# A minibinder against an ArsR family regulator

The target was an ArsR family transcriptional regulator from Desulfovibrionaceae, possibly a single domain of the full protein. Its site combined a helical surface with neighboring strands and a loop. All structures and binding outcomes here were computed, and none was tested by experiment.

Target sequence: MSKHYPEEVTESLRLHVLRSLVEVGGTTNDSILLTRAHKYAFESFGRDRFRAELRWMERNGLIEFKQIEDSDCYRVELLDYGNDVCHGREMLDGVQNPMLRR

Starting binder, 86 residues: NRLSRVIKERGGGITEEDLEDHVVMMAEEKAEKEGPLSEEKMREVAKKHLRQASAINLGGLPEEIIDKLTELFLKRMKEVLAERAQ

Computed backbone of the complex, before any changes:
């Protein structure tokens, strides 16, 4: 028996991450992104689940997601495609459409 | 004031509030995972973590700022541990 998070919540989280990356200047660590997500509306996402979503975003070309050697910190960098998806210039199934919500 | 200038020069759009909230969240996570520790050990954990976390975006923080954030980290960690002891 498995539980699924609603897909629309996950898609909203992914858009929020992209927007956060734009707001912070394109690069930050995963802990700052998680903090911002918790303050916004995503308190239910623990660190492991949040990192799984960042890995999904990396697999889809939105970000780079790299662990810093011998630390519990990850560097997260917004890629051009992620910036385009964030601003509605491109569309990706799995990320909330920014143009539908303004 | 000094932290705000370092962040403005090195952090892109990261705010002082972002950094302080990050510190609080990490303290909560460490308290949950590690449980009770001596104050000396808590301070050691906090400083190590803060130096590692600040290097990614800020090129490292002055020790004065690390000390200030360490006290915030310790304060929150102690609060969580006290709540759990209930």
């Amino acid at each position: 028996m498995s539980k699924h998070y609603p897909e629309e919540v996950t898609e909203s989280l992914r858009l929020h991450v992209l927007r956060s990356l734009v707001e912070v200047g394109g690069t930050t660590n995963d802990s700052i992104l998680l903090t911002r997500a918790h303050k916004y509306a995503f308190e239910s996402f623990g660190r492991d689940r949040f990192r799984a979503e960042l890995r999904w975003m990396e697999r889809n070309g939105l970000i780079e997601f790299k662990q810093i050697e011998d630390s519990d910190c990850y560097r997260v960098e917004l890629l051009d495609y992620g910036n385009d998806v964030c601003h509605g210039r491109e569309m990706l199934d799995g990320v909330q459409n920014p143009m539908l919500r303004r | 004031n000094r932290l705000s200038r370092v962040i403005k020069e090195r952090g892109g759009g990261i705010t002082e509030e972002d950094l302080e909230d990050h510190v609080v969240m990490m303290a909560e996570e460490k308290a949950e995972k590690e449980g009770p520790l001596s104050e000396e050990k808590m301070r050691e954990v906090a400083k190590k973590h803060l130096r590692q976390a600040s290097a990614i975006n800020l090129g490292g923080l002055p020790e004065e700022i690390i000390d200030k954030l360490t006290e915030l980290f310790l304060k929150r960690m102690k609060e969580v541990l006290a709540e759990r002891a209930q």

Helix 2 of the binder lay along the target's Ser31 to Lys39, with acidic side chains facing the target's Arg36, Lys39 and Arg47. The preceding binder loop met target Val24, while helix 3 reached the target's strands and the loop around Ser71. Each design made two changes to the running best, initially this starting binder.

## The edge near target Arg47

Changing isoleucine 14 to proline and glutamate 29 to leucine was expected to weaken binding greatly. In the binder's loop, Ile14 had rested against target Val24 and Ile32, and Glu29 on helix 2 had formed a salt bridge with target Arg47. The new design had no reliable placement. Proline may have distorted the loop, but the two changes could not be separated.

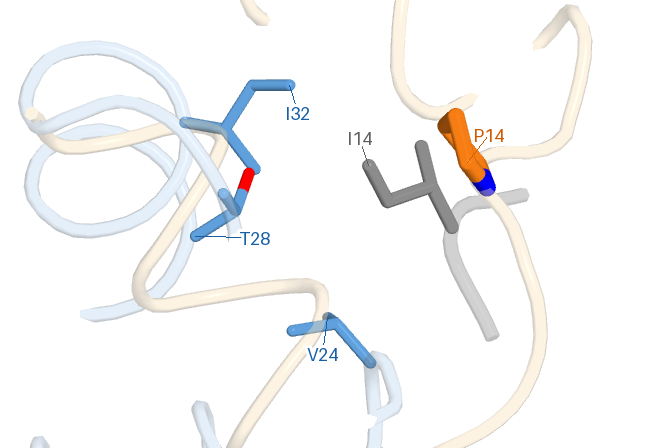
Isoleucine 14 to proline, overlaid on the earlier pose near target Val24, Thr28 and Ile32, with the old side chain gray, the new one orange and target residues blue. In every panel, a dashed line is a polar contact in that particular model; a bond that most other predictions lack is treated as absent in the text.

Substituting glutamate 17 to lysine and glutamate 29 to valine reduced predicted affinity. The binder's Glu17, on helix 2, had paired with target Lys39, so a lysine there plausibly brought repulsion. Valine also removed the charge facing target Arg47, and no dependable pose emerged to show which mattered.

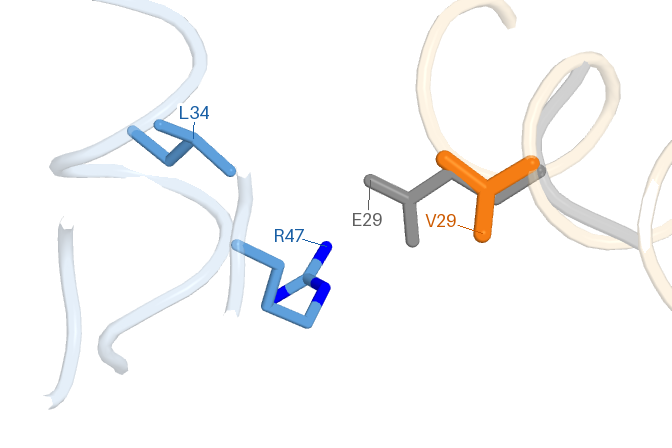
Glutamate 29 to valine, overlaid on the earlier pose beside target Leu34 and Arg47.

The predicted effect of glutamate 29 to tyrosine with isoleucine 56 to threonine was unfavorable. Ile56, on binder helix 3, had nestled among target Asn29, Ile68, Cys73 and Arg75. The docking became uncertain, perhaps because threonine offered less nonpolar surface, or because tyrosine was too bulky beside target Arg47.

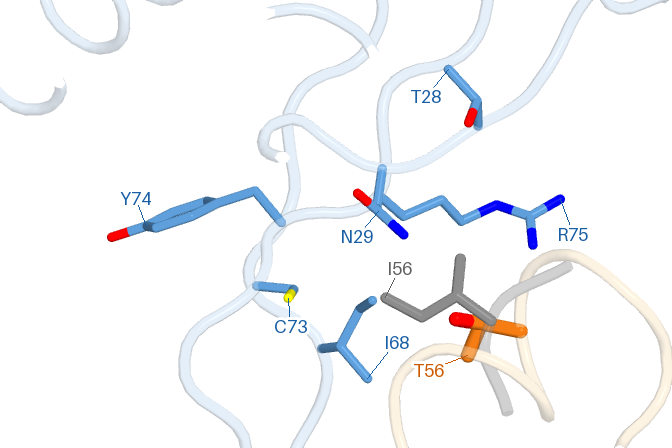
Isoleucine 56 to threonine, with target residues including Asn29, Ile68, Cys73 and Arg75.

Glutamate 29 to alanine, together with glutamine 52 to histidine, was expected to weaken binding sharply. Gln52 on binder helix 3 had leaned on target Ser71, where a rigid ring might fit less easily than a flexible amide. With no trustworthy pose, that remained conjecture, and the starting binder was still the running best.

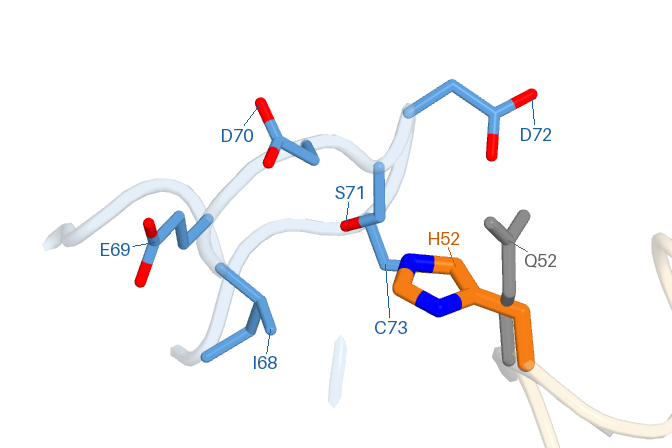
Glutamine 52 to histidine, overlaid on the earlier pose beside target Ile68 through Cys73.

## The face of helix 2

Substituting histidine 22 to phenylalanine and lysine 68 to glutamate greatly enhanced predicted affinity. In the middle of binder helix 2, Phe22 lay against target Ser31 and Ile32, just as histidine had. Binder position 68, on helix 4, made no lasting contact in either form. The likeliest reading was that a nonpolar ring was easier to bury against target Ile32, although the charge reversal could have contributed. Binder Gly13 lost its backbone hydrogen bond to target Val24. Both changes were carried forward.

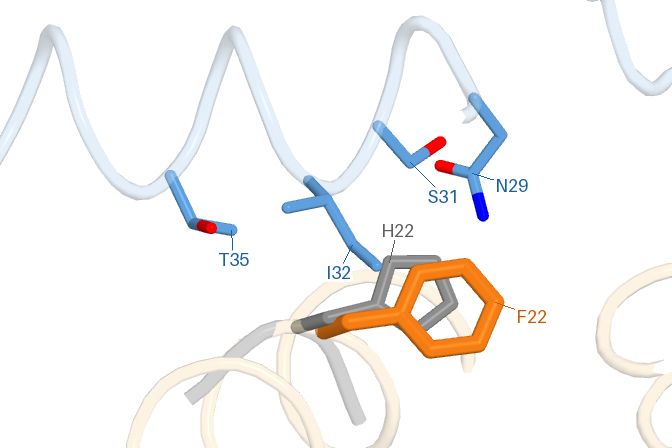
Histidine 22 to phenylalanine, with target Asn29, Ser31, Ile32 and Thr35.

The computed effect of glutamate 29 to threonine with glutamate 34 to lysine was strongly favorable. Binder Thr29 only grazed target Arg47, giving up the salt bridge, and binder position 34, also on helix 2, stayed clear of the target. These local contacts did not explain the gain, but the interface shifted elsewhere. Binder Gly13 made a backbone hydrogen bond with target Glu23, and Phe22 extended its packing to target Asn29 and Cys73, while Ile56 left that asparagine. The salt bridge was evidently dispensable in this setting, and this design became the running best.

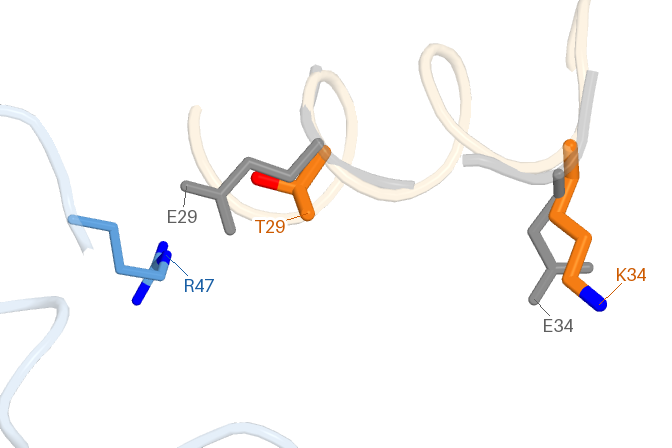
Glutamate 29 to threonine and glutamate 34 to lysine, with target Arg47.

## The binder's loop and acidic patch

Glycine 11 to tyrosine with aspartate 18 to threonine was expected to weaken binding severely. Gly11, at the end of binder helix 1, had only brushed target Val24, whereas Asp18 on helix 2 had both packed against and paired with target Arg36. The complex could not be modelled with confidence. Losing the charge pair or crowding the turn could each have been responsible.

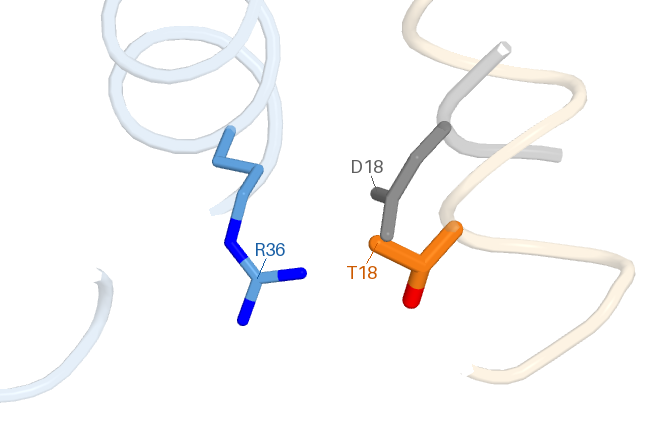
Aspartate 18 to threonine, overlaid on the earlier pose beside target Arg36.

Substituting isoleucine 14 to tryptophan and methionine 25 to proline greatly reduced predicted affinity, leaving no credible pose. Binder Ile14 had touched target Val24, and Met25 had lain across target Leu34 and Thr35. Proline lacks the backbone NH that a helix needs and probably disturbed helix 2, while tryptophan may have been too large for the loop's contact.

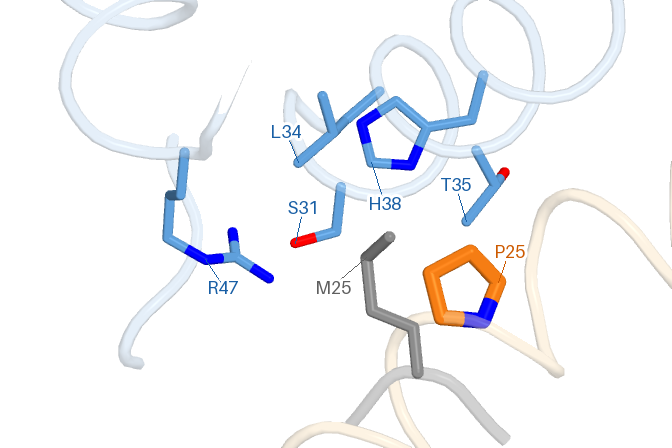
Methionine 25 to proline, overlaid on the earlier pose near target Leu34, Thr35 and His38.

The predicted effect of aspartate 21 to asparagine with glutamate 83 to arginine was essentially neutral. On binder helix 2, Asn21 kept the aspartate's packing against target Thr35 but lost its salt bridge to target Lys39. Binder Glu17 now packed against that lysine as well as pairing with it, which may have compensated. Position 83, on binder helix 4, lay outside the interface throughout. Neither change was kept.

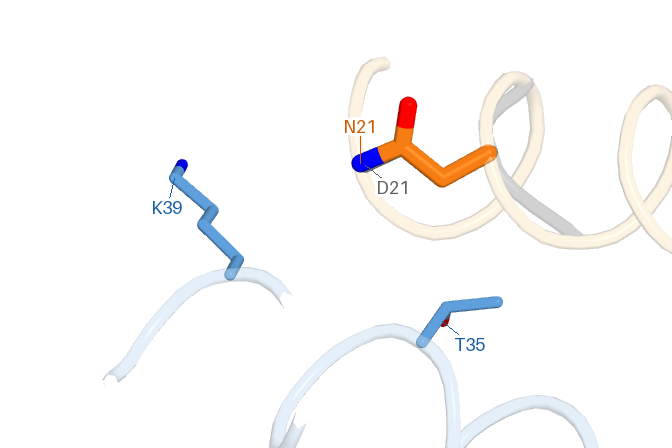
Aspartate 21 to asparagine, with target Thr35 and Lys39.

Glycine 13 to alanine with isoleucine 56 to aspartate was expected to weaken binding considerably, and the placement became unreliable. Binder Gly13 had supplied the backbone hydrogen bond to target Glu23, possibly using a conformation that other residues adopt less readily. Binder Ile56 had by then settled on target Thr27 and Thr28, where burying a carboxylate would probably be costly.

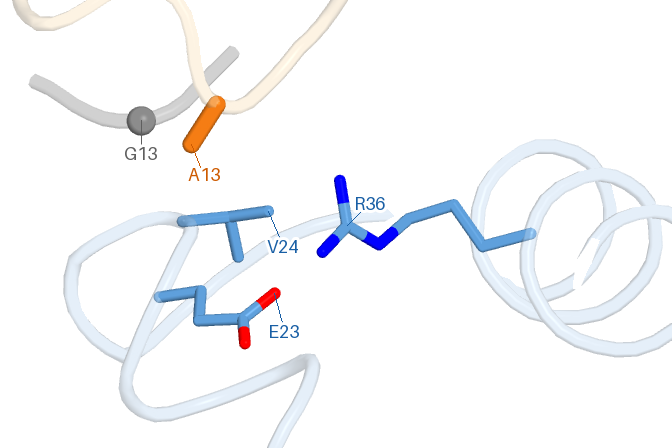
Glycine 13 to alanine, with target Glu23, Val24 and Arg36.

Substituting isoleucine 14 to valine and threonine 29 to tyrosine sharply reduced predicted affinity. Valine shortened the binder side chain that had reached target Val24, and tyrosine added bulk where threonine had hardly met target Arg47. No convincing pose resulted, so even the conservative loop change could not be judged alone.

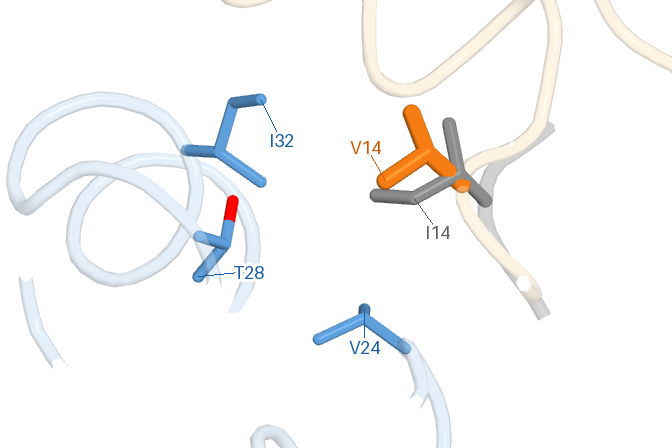
Isoleucine 14 to valine, with target Val24, Thr28 and Ile32.

## Around target Ser31 and Ile32

The computed effect of arginine 10 to lysine with phenylalanine 22 to histidine was strongly unfavorable. Position 10, on binder helix 1, had no persistent contact before or after. Binder His22 hydrogen-bonded to target Asn29 and Ser31 and still packed on Ser31 and Ile32, but no longer packed on Asn29 or Cys73. Binder Met25 and Met26 picked up target Ser31 and Asp72, respectively, while the hydrogen bonds from Gly13 to target Glu23 and from Gln52 to target Asn29 disappeared. Since the other change was mild and outside the interface, this suggested that nonpolar packing at position 22 was worth more than hydrogen bonding.

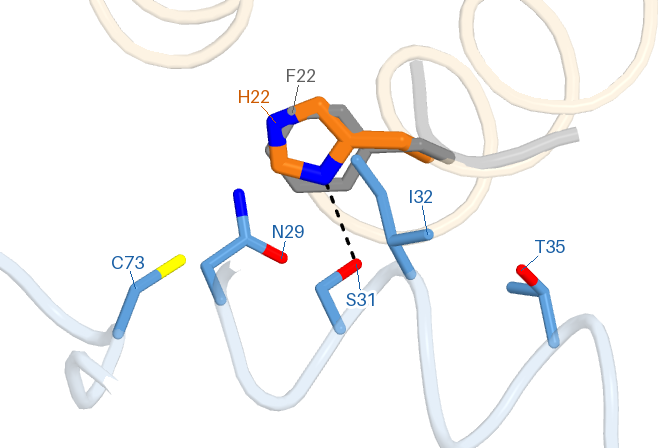
Phenylalanine 22 to histidine, with target Asn29, Ser31, Ile32 and Cys73.

Glycine 12 to arginine with phenylalanine 22 to tyrosine was expected to weaken binding markedly. In the binder's loop, Arg12 merely skimmed target Glu23, as glycine had. Binder Tyr22 retained most of the ring's packing and hydrogen-bonded to target Asn29, but lost target Cys73. The same hydrogen bonds from binder Gly13 and Gln52 vanished again. The hydroxyl may have displaced the ring, though replacing a loop glycine could also have done harm.

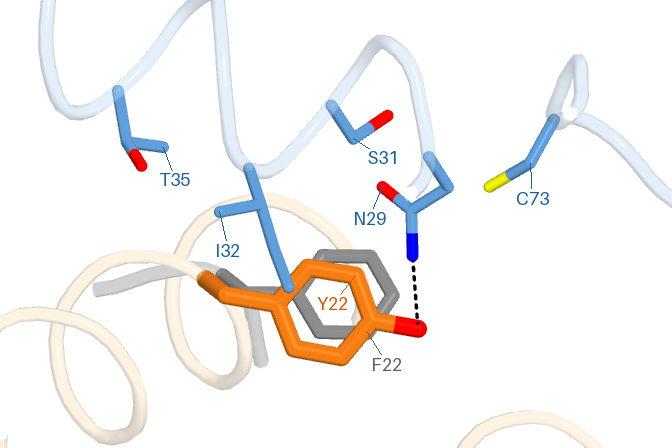
Phenylalanine 22 to tyrosine, with target Asn29, Ser31, Ile32 and Cys73.

Substituting glutamate 17 to lysine and isoleucine 56 to asparagine greatly reduced predicted affinity. This put a positive charge where the binder had paired with target Lys39, and a polar amide where it had packed against target Thr27 and Thr28. Either could have accounted for the absence of a well-defined pose.

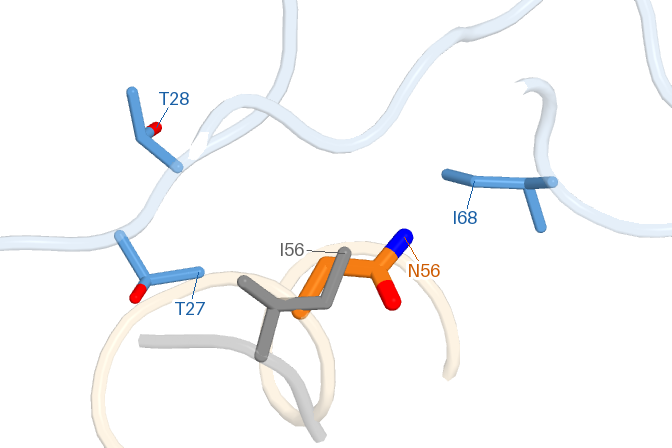
Isoleucine 56 to asparagine, with target Thr27, Thr28 and Ile68.

The predicted effect of aspartate 21 to glutamine with phenylalanine 22 to leucine was very unfavorable, and the docking was again uncertain. Binder Asp21 had contacted target Thr35 and Lys39, but its charge had already seemed expendable. More plausibly, leucine could not span target Asn29, Ser31, Ile32 and Cys73 as the flat ring had, or the longer glutamine fitted poorly.

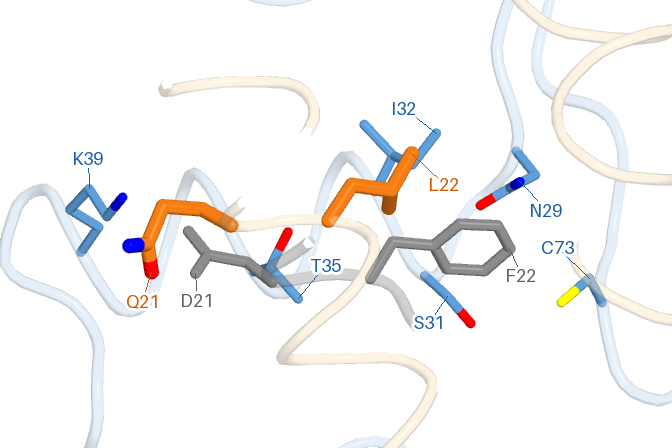
Phenylalanine 22 to leucine and aspartate 21 to glutamine, overlaid on the earlier pose near target Ser31, Ile32, Thr35 and Lys39.

Phenylalanine 22 to asparagine with methionine 25 to tyrosine was expected to weaken binding. Binder Asn22 hydrogen-bonded to target Ser31, but its packing shrank to Ile32. Binder Tyr25 kept methionine's contacts with target Leu34 and Thr35 and also reached Arg47. Meanwhile, binder Asp21 came off target Thr35, and Gln52 lost its hydrogen bond to target Asn29. The added reach apparently did not repay the loss of the central ring.

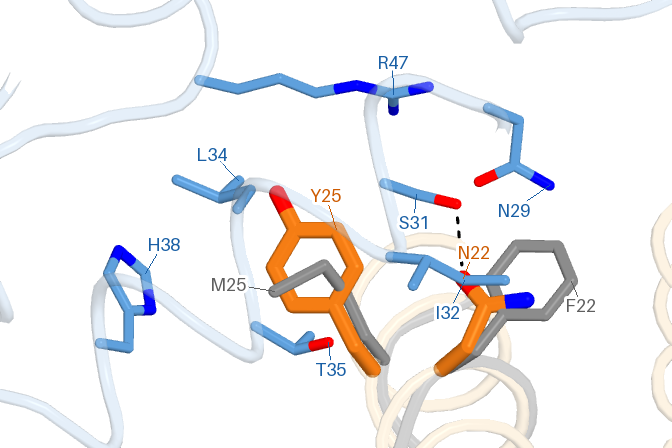
Phenylalanine 22 to asparagine and methionine 25 to tyrosine, with target Ser31, Ile32, Leu34, Thr35 and Arg47.

Substituting glycine 13 to asparagine and methionine 25 to leucine reduced predicted affinity substantially, with no secure pose. A side chain at binder position 13 may have disturbed the backbone pairing with target Glu23. Leucine, though still hydrophobic, is branched and might have fitted target Leu34 and Thr35 less well than methionine.

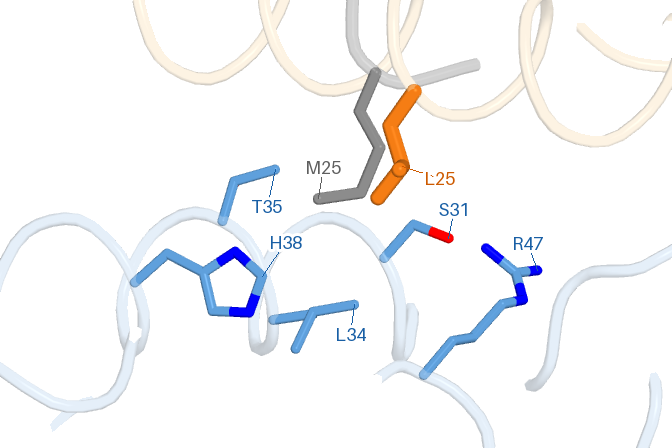
Methionine 25 to leucine, with target residues including Leu34, Thr35 and His38.

The computed effect of asparagine 1 to serine with phenylalanine 22 to asparagine was strongly unfavorable. The binder's N-terminal residue stayed away from the target in both forms. Binder Asn22 hydrogen-bonded to target Ser31 and Thr35 and packed against these and Ile32, but gave up Asn29 and Cys73. Binder Met26 also left that cysteine. Once more, polar contacts seemed a poor exchange for the ring. This loss exceeded the one with Tyr25 present, hinting that the tyrosine had helped a little.

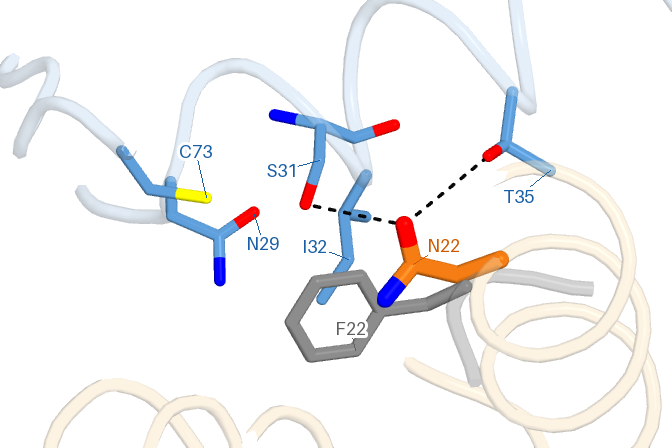
Phenylalanine 22 to asparagine, with target Asn29, Ser31, Ile32, Thr35 and Cys73.

## What the target wants from a binder

The best design overall carried histidine 22 to phenylalanine, glutamate 29 to threonine, glutamate 34 to lysine and lysine 68 to glutamate. Its interface was modelled confidently, and its predicted binding was far better than that of the starting binder.

Final binder: NRLSRVIKERGGGITEEDLEDFVVMMAETKAEKKGPLSEEKMREVAKKHLRQASAINLGGLPEEIIDELTELFLKRMKEVLAERAQ

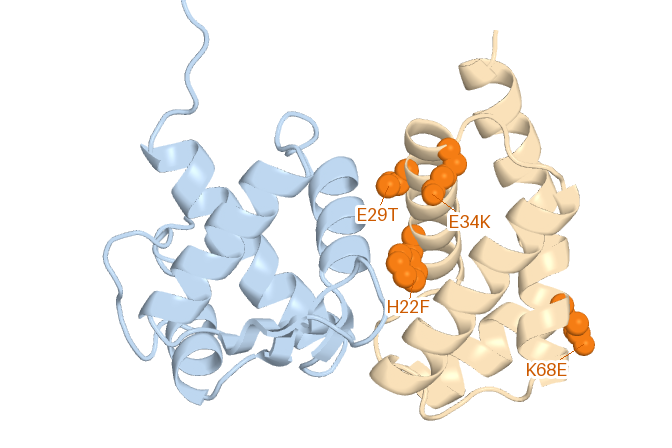
The final complex, with the target pale blue, the binder pale orange and the side chains that differ from the start as orange spheres.

The predictions most clearly favored a nonpolar aromatic ring at binder position 22, spanning target Asn29, Ser31, Ile32 and Cys73. Around it, the binder's Met25 covered target Leu34 and Thr35, Met26 met Cys73, and Ile14 met Val24. Hydrophobic Ile56 rested on target Thr27 and Thr28, while the amides of binder Gln52 and Asn57 hydrogen-bonded to target Asn29 and Ser71, and to Thr27 and Thr28, respectively.

They also favored keeping Gly13 for backbone pairing with target Glu23, and acids at binder positions 17 and 18 opposite target Lys39 and Arg36. Charge appeared optional at position 21, and a small threonine served at position 29 without a salt bridge.

The predictions argued against polar replacements at binder positions 22 and 56, lysine at 17, proline in helix 2, and side chains in place of the glycines at 11 to 13. Because the changes always came in pairs, these preferences remained inferences, firmest for the phenylalanine.